Q: The target is a bacterial restriction-modification system control element, and the binder is a nanobody.

Target sequence: MGTHSPLIGYLNTSIFTSVKKNKILVQIGENIRVARLKQNLSQEQLSFKAGLDRSYVGGVERGERNIAAVNLIKIAEALNIKPALLLNDVSSHKEK

Starting nanobody: EVQLVESGGGLVQAGGSLRLSCVASGIDVSDNYMAWYRQPPGNERDWVATIGKENINYADSVKGRFTVSRDNAKNTLYLQMNSLEPEDTATYYCWDDDDQIWGQGTLVTVSS

The two are predicted to dock like this:
């Protein structure tokens, strides 16, 4: 009497779970948001100046989107700051 | 209906202190990115302070004199203003950046 293996029944659903927020993306989003707020700009106003979708900018600021490099540059230009400032504190730790 | 309601403004002598409150209703602003702005009479709205979940930032003109804080249980943002100067005279606005909404404003007048 042959039986088929129930391998499918024990597959761990955790391998399908992904972390929605990455620490690097959260920090980039925070840098953008702080810079925008200092200039008294809403998300809608920044999106307009950068030529980007407001929901995209919102998602980037919340760390929910992996911002494309070109779009990071567009945001920095709209904020009239160097793009490097949007990458402050995003790098790895200084462990020795 | 979602709204932010500021209070605590009024007339105060130079050197004095005021505490502003911003109470949110219809939404939960716990750990939201929030800010205080001020609009001096006849001028554009200026940034004063921002509070995120873990970060607080102040404009140079108020640093050391103003303190932003919040009470998530009361759904309220605060601005403690000390050592007030006549140039602090403005209507102060609360901003919820996560929901993109303004409060109505509260007038602070600092007389010499």
């Amino acid at each position: 009497m042959g039986t088929h293996s129930p391998l499918i029944g024990y597959l761990n659903t955790s391998i399908f779970t992904s972390v929605k927020k990455n620490k690097i993306l959260v920090q980039i989003g925070e840098n953008i948001r702080v810079a925008r707020l200092k200039q008294n700009l809403s998300q809608e106003q920044l999106s307009f100046k950068a030529g980007l979708d407001r929901s995209y900018v919102g998602g980037v600021e919340r760390g929910e989107r992996n911002i494309a490099a070109v779009n990071l540059i567009k945001i920095a230009e709209a904020l009239n700051i160097k793009p490097a400032l949007l990458l402050n504190d995003v790098s790895s730790h200084k462990e020795k | 209906e979602v709204q932010l309601v500021e209070s605590g403004g009024g007339l105060v002598q130079a050197g004095g202190s005021l505490r502003l409150s911003c109470v949110a209703s219809g939404i939960d602003v716990s750990d939201n990115y929030m800010a205080w702005y001020r609009q001096p009479p006849g001028n554009e709205r200026d940034w004063v302070a921002t509070i995120g979940k873990e970060n607080i930032n102040y404009a140079d003109s108020v640093k050391g004199r103003f303190t932003v804080s919040r009470d998530n249980a009361k759904n309220t943002l605060y601005l403690q203003m000390n050592s007030l100067e006549p140039e602090d005279t403005a209507t102060y606005y609360c901003w919820d950046d996560d929901d993109q909404i303004w409060g109505q404003g509260t007038l602070v007048t600092v007389s010499s």

Where is the nanobody expected to sit?

A: On a mostly helical surface, where the target's nonpolar Val34 and Leu37 lie among the charged Glu30, Arg33, Arg36 and Lys38. Numbering is sequential along each chain, with no antibody scheme. All structures and binding outcomes here are computed, not measured.

Q: Could Asp97Met, in the binder's CDR3, weaken the interaction with the target?

A: Yes, it is predicted to weaken it greatly. Asp97 forms salt bridges with the target's Arg33 and Arg36 and rests against Leu37, although it lies near the like-charged Glu61. With methionine, no reliable pose emerges. Losing the salt bridges probably costs more than relieving that repulsion gains.

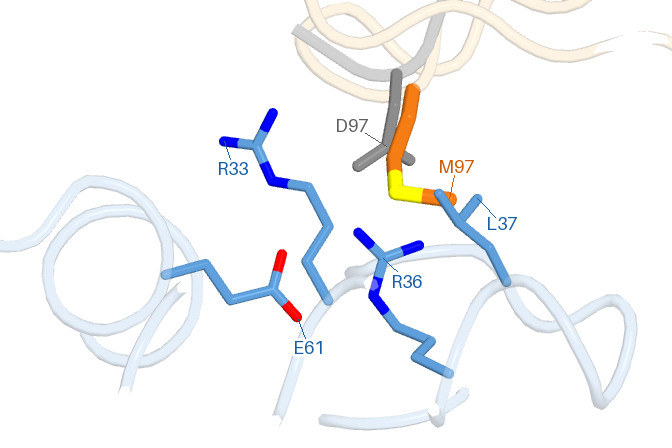
Asp97Met is overlaid on the earlier pose near target Arg33, Arg36, Leu37 and Glu61, with the old side chain gray, the new one orange and target residues blue. Throughout, dashed lines are the polar contacts of just the one model drawn; the text goes by what most predictions agree on, which may be fewer bonds.

Q: Does combining Thr50Phe, Asn55Ser and Asn57Asp in CDR2 with Asp98Pro in CDR3 improve binding, or is it a liability?

A: It is a large predicted liability. The binder's Thr50 lies against target Leu37, its Asn55 and Asn57 graze Glu30 and Val34, and its Asp98 pairs with Arg33. The candidate cannot be placed with confidence. Crowding or the lost charge pair could be responsible, but no replacement can be singled out.

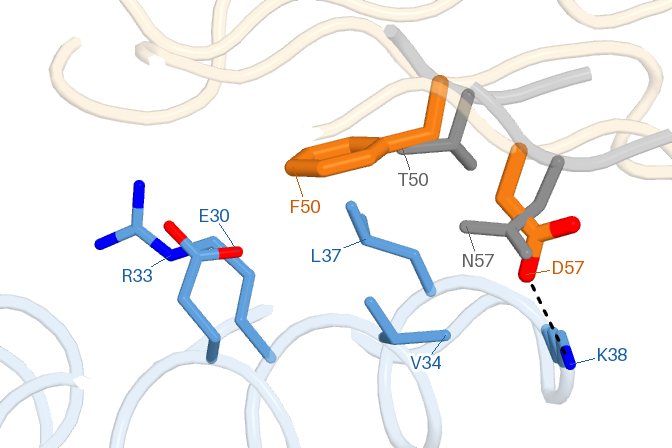
Thr50Phe and Asn57Asp are shown with target Glu30, Arg33, Val34, Leu37 and Lys38.

Q: Is Asn57Arg an upgrade?

A: No, the prediction is more of a sidegrade. The longer arginine settles against target Val34, which asparagine only brushes, and binder Asn55 gains a hydrogen bond to target Glu30. These additions bring no clear benefit, so the starting design stays.

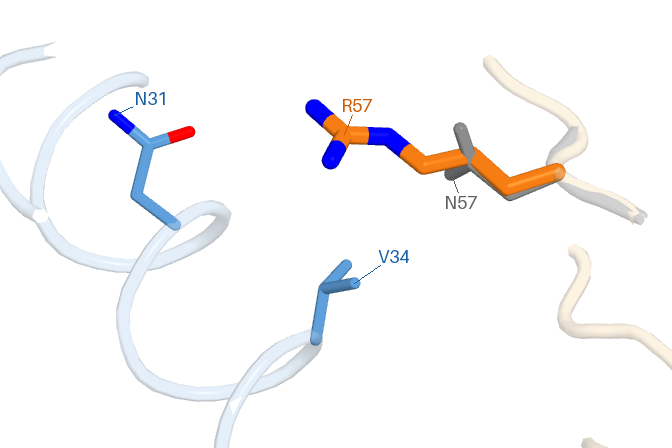
Asn57Arg is shown near target Asn31 and Val34, with the old binder overlaid on the new pose.

Q: Does the Asn57Phe candidate retain, exceed or fall short of the binding of the best design so far?

A: It is predicted to exceed it. The ring lies against both Glu30 and Val34 of the target, and binder Asn55 again gains its hydrogen bond to Glu30. A flat, wholly nonpolar ring plausibly suits the surface formed by the valine and the glutamate's carbon chain. Phe57 is carried forward.

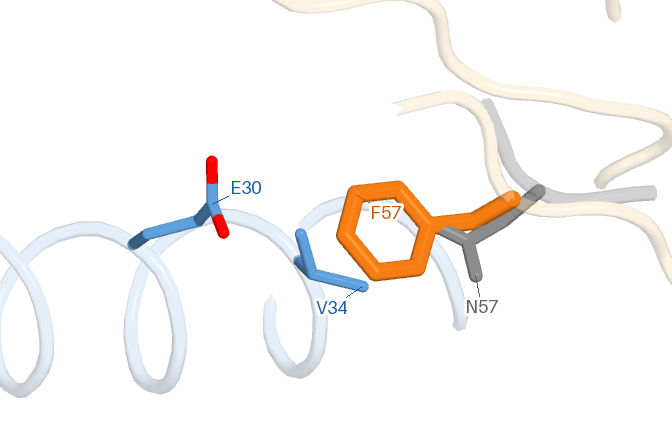
Asn57Phe is shown with target Glu30 and Val34.

Q: Explain what Tyr33Leu, in CDR1, does to binding.

A: It leaves predicted binding about unchanged. Leucine keeps tyrosine's packing against target Glu30 and Arg33 but cannot hydrogen-bond to Glu30. The pose shifts: binder Trp47 and Thr50 reach target Val34, and the binder's Arg45 backbone bonds to Asn40, while its Tyr37 and Asp97 lose packing against Asn40 and Leu37, respectively. Gains may offset losses, and Tyr33 stays.

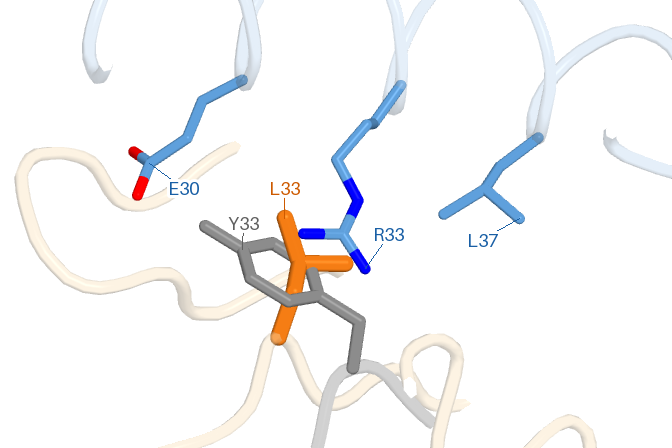
Tyr33Leu is shown with target Glu30, Arg33 and Leu37.

Q: Does Lys53Glu, in CDR2, compromise binding relative to the best design so far?

A: No, it is a predicted improvement. Neither side chain makes a steady contact with the target here, so contacts do not explain the gain. A negative charge may simply suit a site rich in lysine and arginine better than a positive one. Glu53 is kept alongside Phe57.

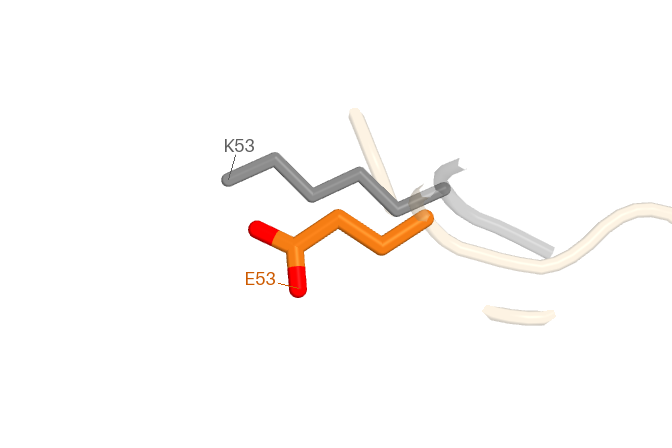
Lys53Glu is shown with no target residue close enough to draw.

Q: Could Thr50Leu, Asn55Gly, Phe57Leu and Asp97Ser together weaken the interaction?

A: Yes, the modelled interaction is far weaker, with no dependable pose. The binder gives up the Asn55 side chain that bonds to target Glu30, the ring covering Glu30 and Val34, and the charge facing Arg33 and Arg36. It also puts a larger residue beside target Leu37. Any of these could contribute.

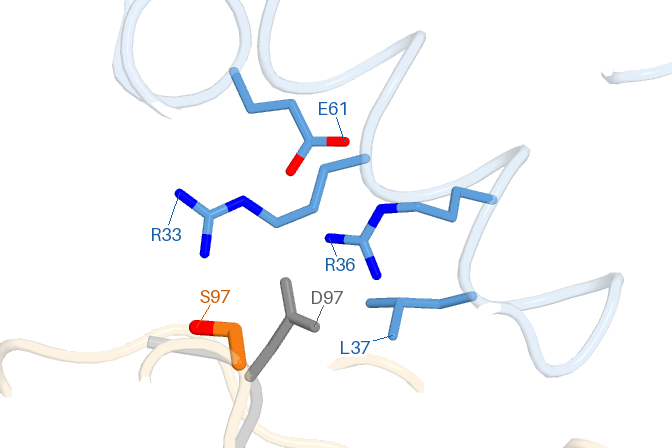
Asp97Ser is overlaid on the earlier pose near target Arg33, Arg36, Leu37 and Glu61.

Q: Does the set Val29Ile, Phe57Gln, Asp99Asn and Gln100Glu improve binding, or is it a liability?

A: It is expected to be a serious liability. Binder positions 29 and 99 make no steady contact before or after. Gln57 still touches target Val34 but loses the ring's contact with Glu30. In CDR3, Glu100 trades packing and a backbone hydrogen bond at target Gln43 for a salt bridge with Arg54, while binder Asp97 stops packing against Arg33. Losing the ring is a plausible cause, though it is not isolated.

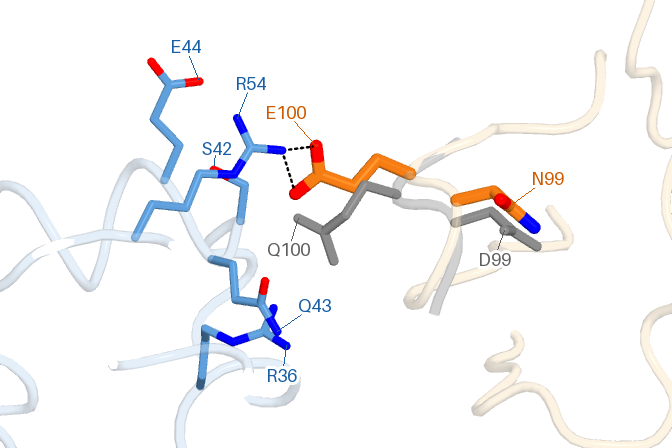
Gln100Glu and Asp99Asn are shown with target Arg36, Ser42, Gln43, Glu44 and Arg54.

Q: Is the combination of Asn55Lys, Phe57Asn, Asp97Val and Gln100Thr an upgrade?

A: No, it is a steep predicted downgrade, and no convincing complex forms. The replaced side chains meet the target at Glu30, Val34, Arg33, Arg36, Leu37 and Gln43. With CDR2 and CDR3 disturbed together, the blame cannot be divided.

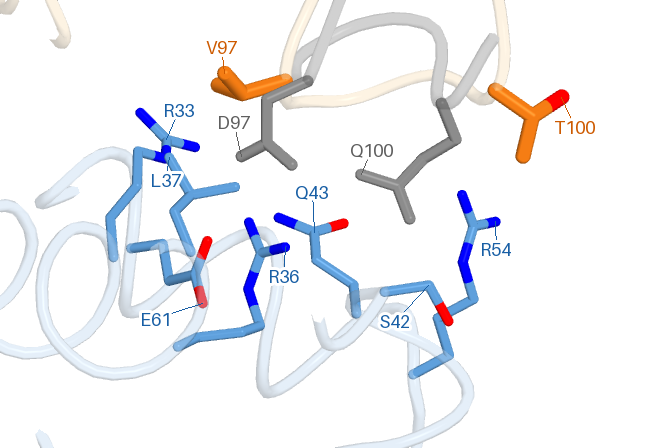
Asp97Val and Gln100Thr are shown with target residues including Arg33, Arg36 and Gln43.

Q: Does Asp98Phe retain, exceed or fall short of the binding of the best design so far?

A: It falls short in the prediction. Binder Asp98 forms a salt bridge with target Arg33, whereas phenylalanine finds no steady partner. The candidate apparently gives up a useful charge pair with no packing in return.

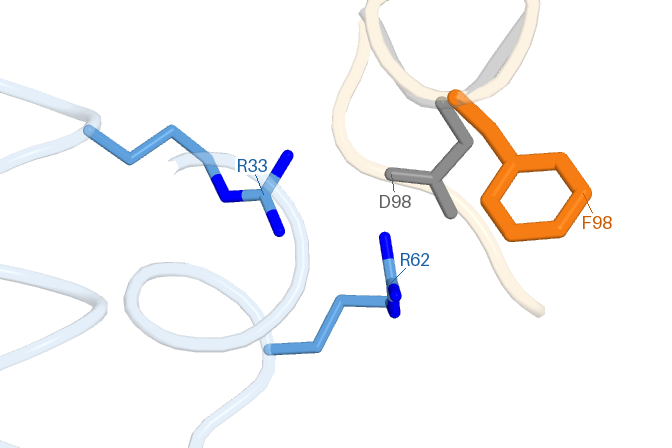
Asp98Phe is shown with target Arg33 and Arg62.

Q: What does Val29Ile do to binding on its own?

A: Computed binding stays about the same. Neither residue at this CDR1 position steadily touches the target, so an extra carbon presumably matters little. The best design so far keeps valine.

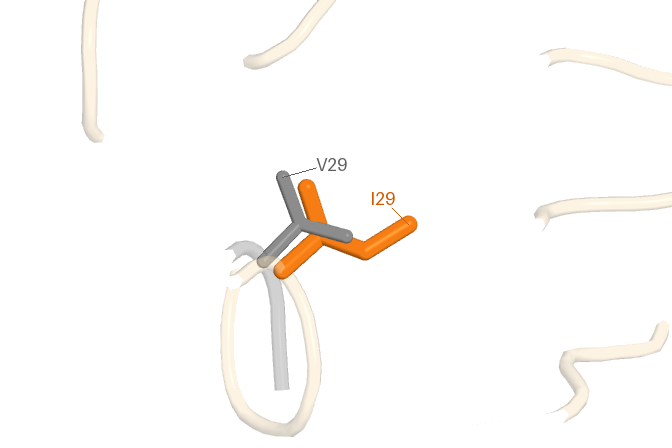
Val29Ile is shown with no target residue close enough to draw.

Q: Does Asp97Ser alone compromise binding?

A: Yes, it is predicted to compromise it severely, leaving no trustworthy pose. Serine is small and polar but cannot form aspartate's salt bridges with target Arg33 and Arg36. Polarity alone seems insufficient, and this replacement could account for the loss in the earlier combination containing it.

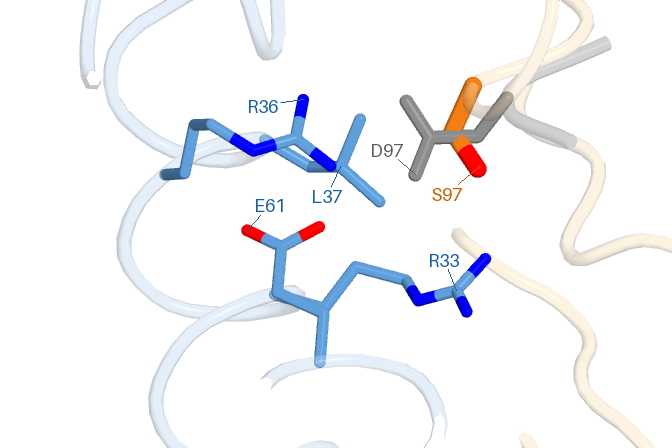
Asp97Ser is overlaid on the earlier pose beside target Arg33, Arg36, Leu37 and Glu61.

Q: Could Phe57Tyr weaken the interaction?

A: Yes, a large weakening is predicted. Tyrosine keeps the packing against target Glu30 and Val34 and even adds a hydrogen bond to Glu30, while binder Tyr37 and Arg45 gain contacts with target Leu37 and Asn40. The contacts do not explain the loss. One possibility is that stripping water from the hydroxyl costs more than its bond repays.

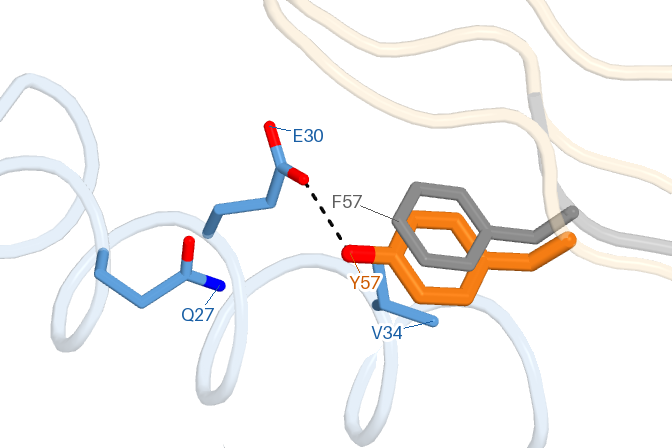
Phe57Tyr is shown with target Gln27, Glu30 and Val34.

Q: Does Asp97Glu improve binding, or is it a liability?

A: It is a major liability in the prediction. Glutamate preserves the charge that pairs with target Arg33 and Arg36, yet the candidate has no reliable pose. Its extra carbon may carry the carboxylate out of position or toward target Glu61, which suggests that reach matters as well as charge.

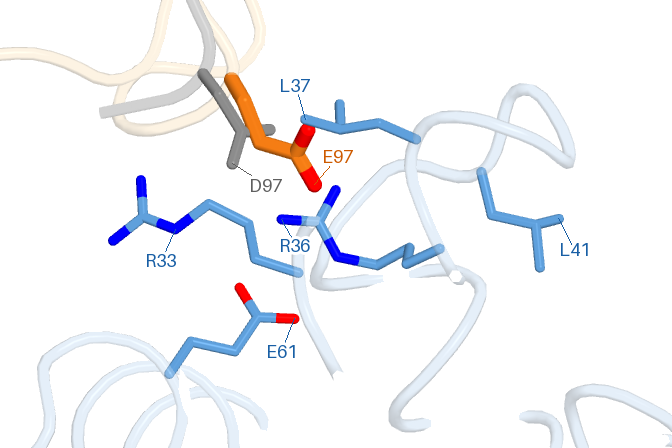
Asp97Glu is overlaid on the earlier pose near target Arg33, Arg36, Leu37, Leu41 and Glu61.

Q: Is Asp97Tyr an upgrade?

A: No, it is computed to be a large downgrade, and the binder's placement becomes uncertain. A bulky neutral ring replaces the short acid beside target Arg33 and Arg36. Any packing it could offer Leu37 seems a poor substitute for the salt bridges.

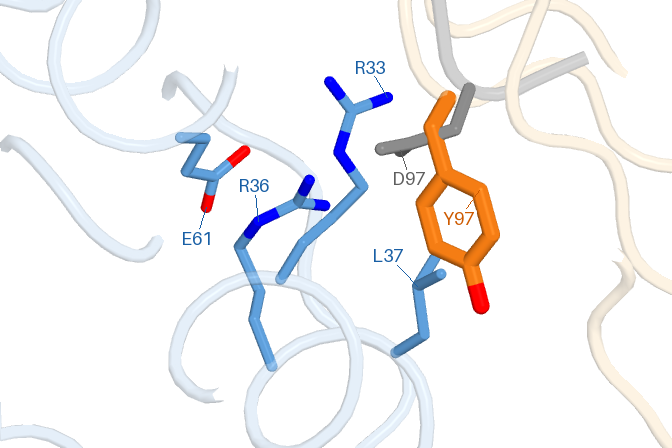
Asp97Tyr is overlaid on the earlier pose near target Arg33, Arg36, Leu37 and Glu61.

Q: Does Phe57Ile retain, exceed or fall short of the binding of the best design so far?

A: It is predicted to fall far short. Isoleucine keeps contact with target Val34 but not Glu30, and binder Tyr33 also loses its packing against Glu30 while gaining Leu37. Being nonpolar is apparently not enough, since a branched side chain may not cover what the flat ring does.

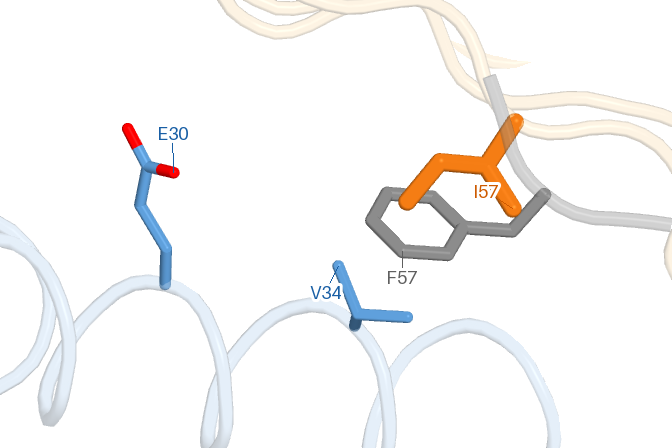
Phe57Ile is shown with target Glu30 and Val34.

Q: Explain what Tyr33Glu, Trp95Met, Asp97Trp and Gln100Asp do together.

A: They greatly impair predicted binding, and no credible pose remains. An acid replaces the tyrosine bonded to target Glu30, inviting repulsion, and tryptophan replaces the aspartate paired with Arg33 and Arg36. The binder also loses Trp95, which skims target Leu37, and Gln100, which bonds to target Gln43. The outcome fits the other replacements at position 97, but the causes are not separated.

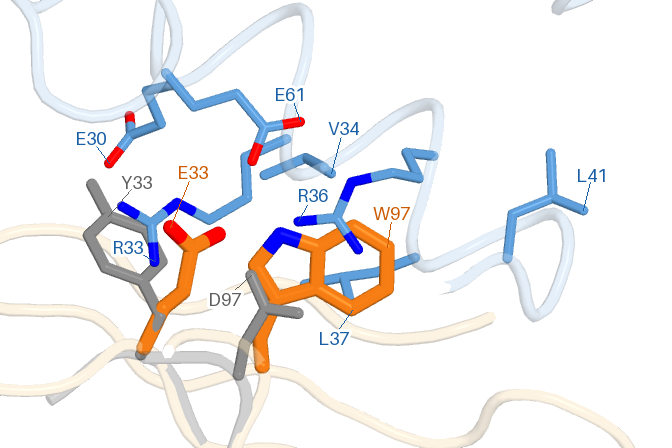
Asp97Trp and Tyr33Glu are overlaid on the earlier pose near target residues including Glu30, Arg33, Arg36 and Leu37.

Q: Do Val29Ile, Asp31Glu, Glu54Leu and Gln100Glu together compromise binding?

A: No, they are a predicted improvement, and all are kept. In CDR2, Glu54 has no steady contact, whereas Leu54 nestles against target Lys23 and Val26 and hydrogen-bonds through its backbone to Glu30. Binder Glu100 exchanges the contacts at target Gln43 for a salt bridge with Arg54. CDR1 positions 29 and 31 still have no steady partner.

The pose shifts too. Binder Trp47 and Thr50 reach target Val34 and the binder's Arg45 backbone bonds to Asn40, while its Tyr37 and Asp97 lose packing against Asn40 and Arg33, respectively. The leucine packing and the new charge pair are plausible contributors, but neither is isolated.

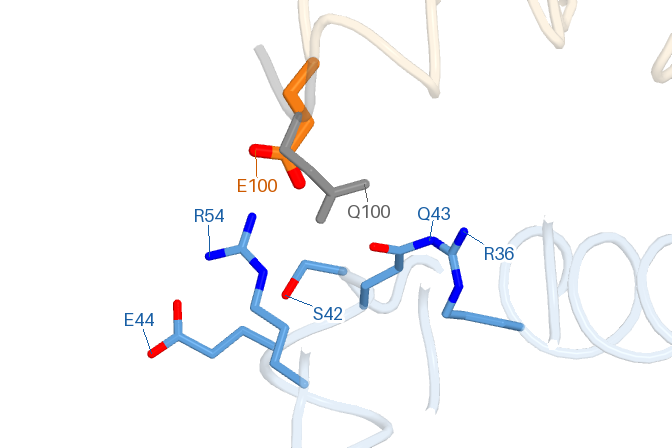
Gln100Glu is shown with target Arg36, Ser42, Gln43, Glu44 and Arg54.

Q: Which design is best overall?

A: The one carrying Val29Ile, Asp31Glu, Lys53Glu, Glu54Leu, Asn57Phe and Gln100Glu. It is predicted to bind far better than the start, with a confidently modelled interface.

Final nanobody: EVQLVESGGGLVQAGGSLRLSCVASGIDISENYMAWYRQPPGNERDWVATIGELNIFYADSVKGRFTVSRDNAKNTLYLQMNSLEPEDTATYYCWDDDDEIWGQGTLVTVSS

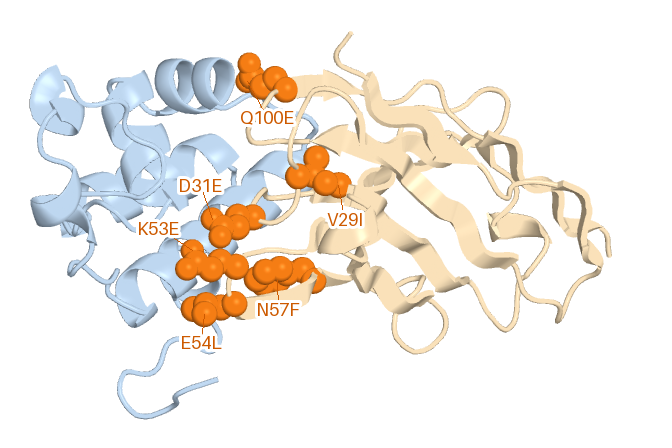
The whole final complex is shown with the target pale blue, the binder pale orange and side chains that differ from the start as orange spheres.

Q: What does this target want from a binder?

A: The predictions favor acids in CDR3 facing the target's arginines. Binder Asp97 pairs with Arg33 and Arg36, and no replacement tried there is tolerated, even glutamate. Binder Asp98 supports it at Arg33, and Glu100 reaches target Arg54, though its separate value is unknown.

In CDR2, they favor phenylalanine at position 57 over target Glu30 and Val34, and glutamate rather than lysine at 53, which pairs with target Lys21 in the final model. That model also has binder Leu54 against target Lys23 and Val26, with binder Asn55 and the loop's backbone hydrogen-bonding to Glu30. The binder's Tyr37, Trp47 and Thr50 together cover the target's Val34 and Leu37 patch, while its position 33 accepts leucine as well as tyrosine.

The predictions argue against changing the charge or length of binder Asp97, trading Asp98 for a nonpolar ring, or replacing Phe57 with tyrosine or isoleucine. On this surface, neither a similar side chain nor an added hydrogen bond ensures that predicted binding holds.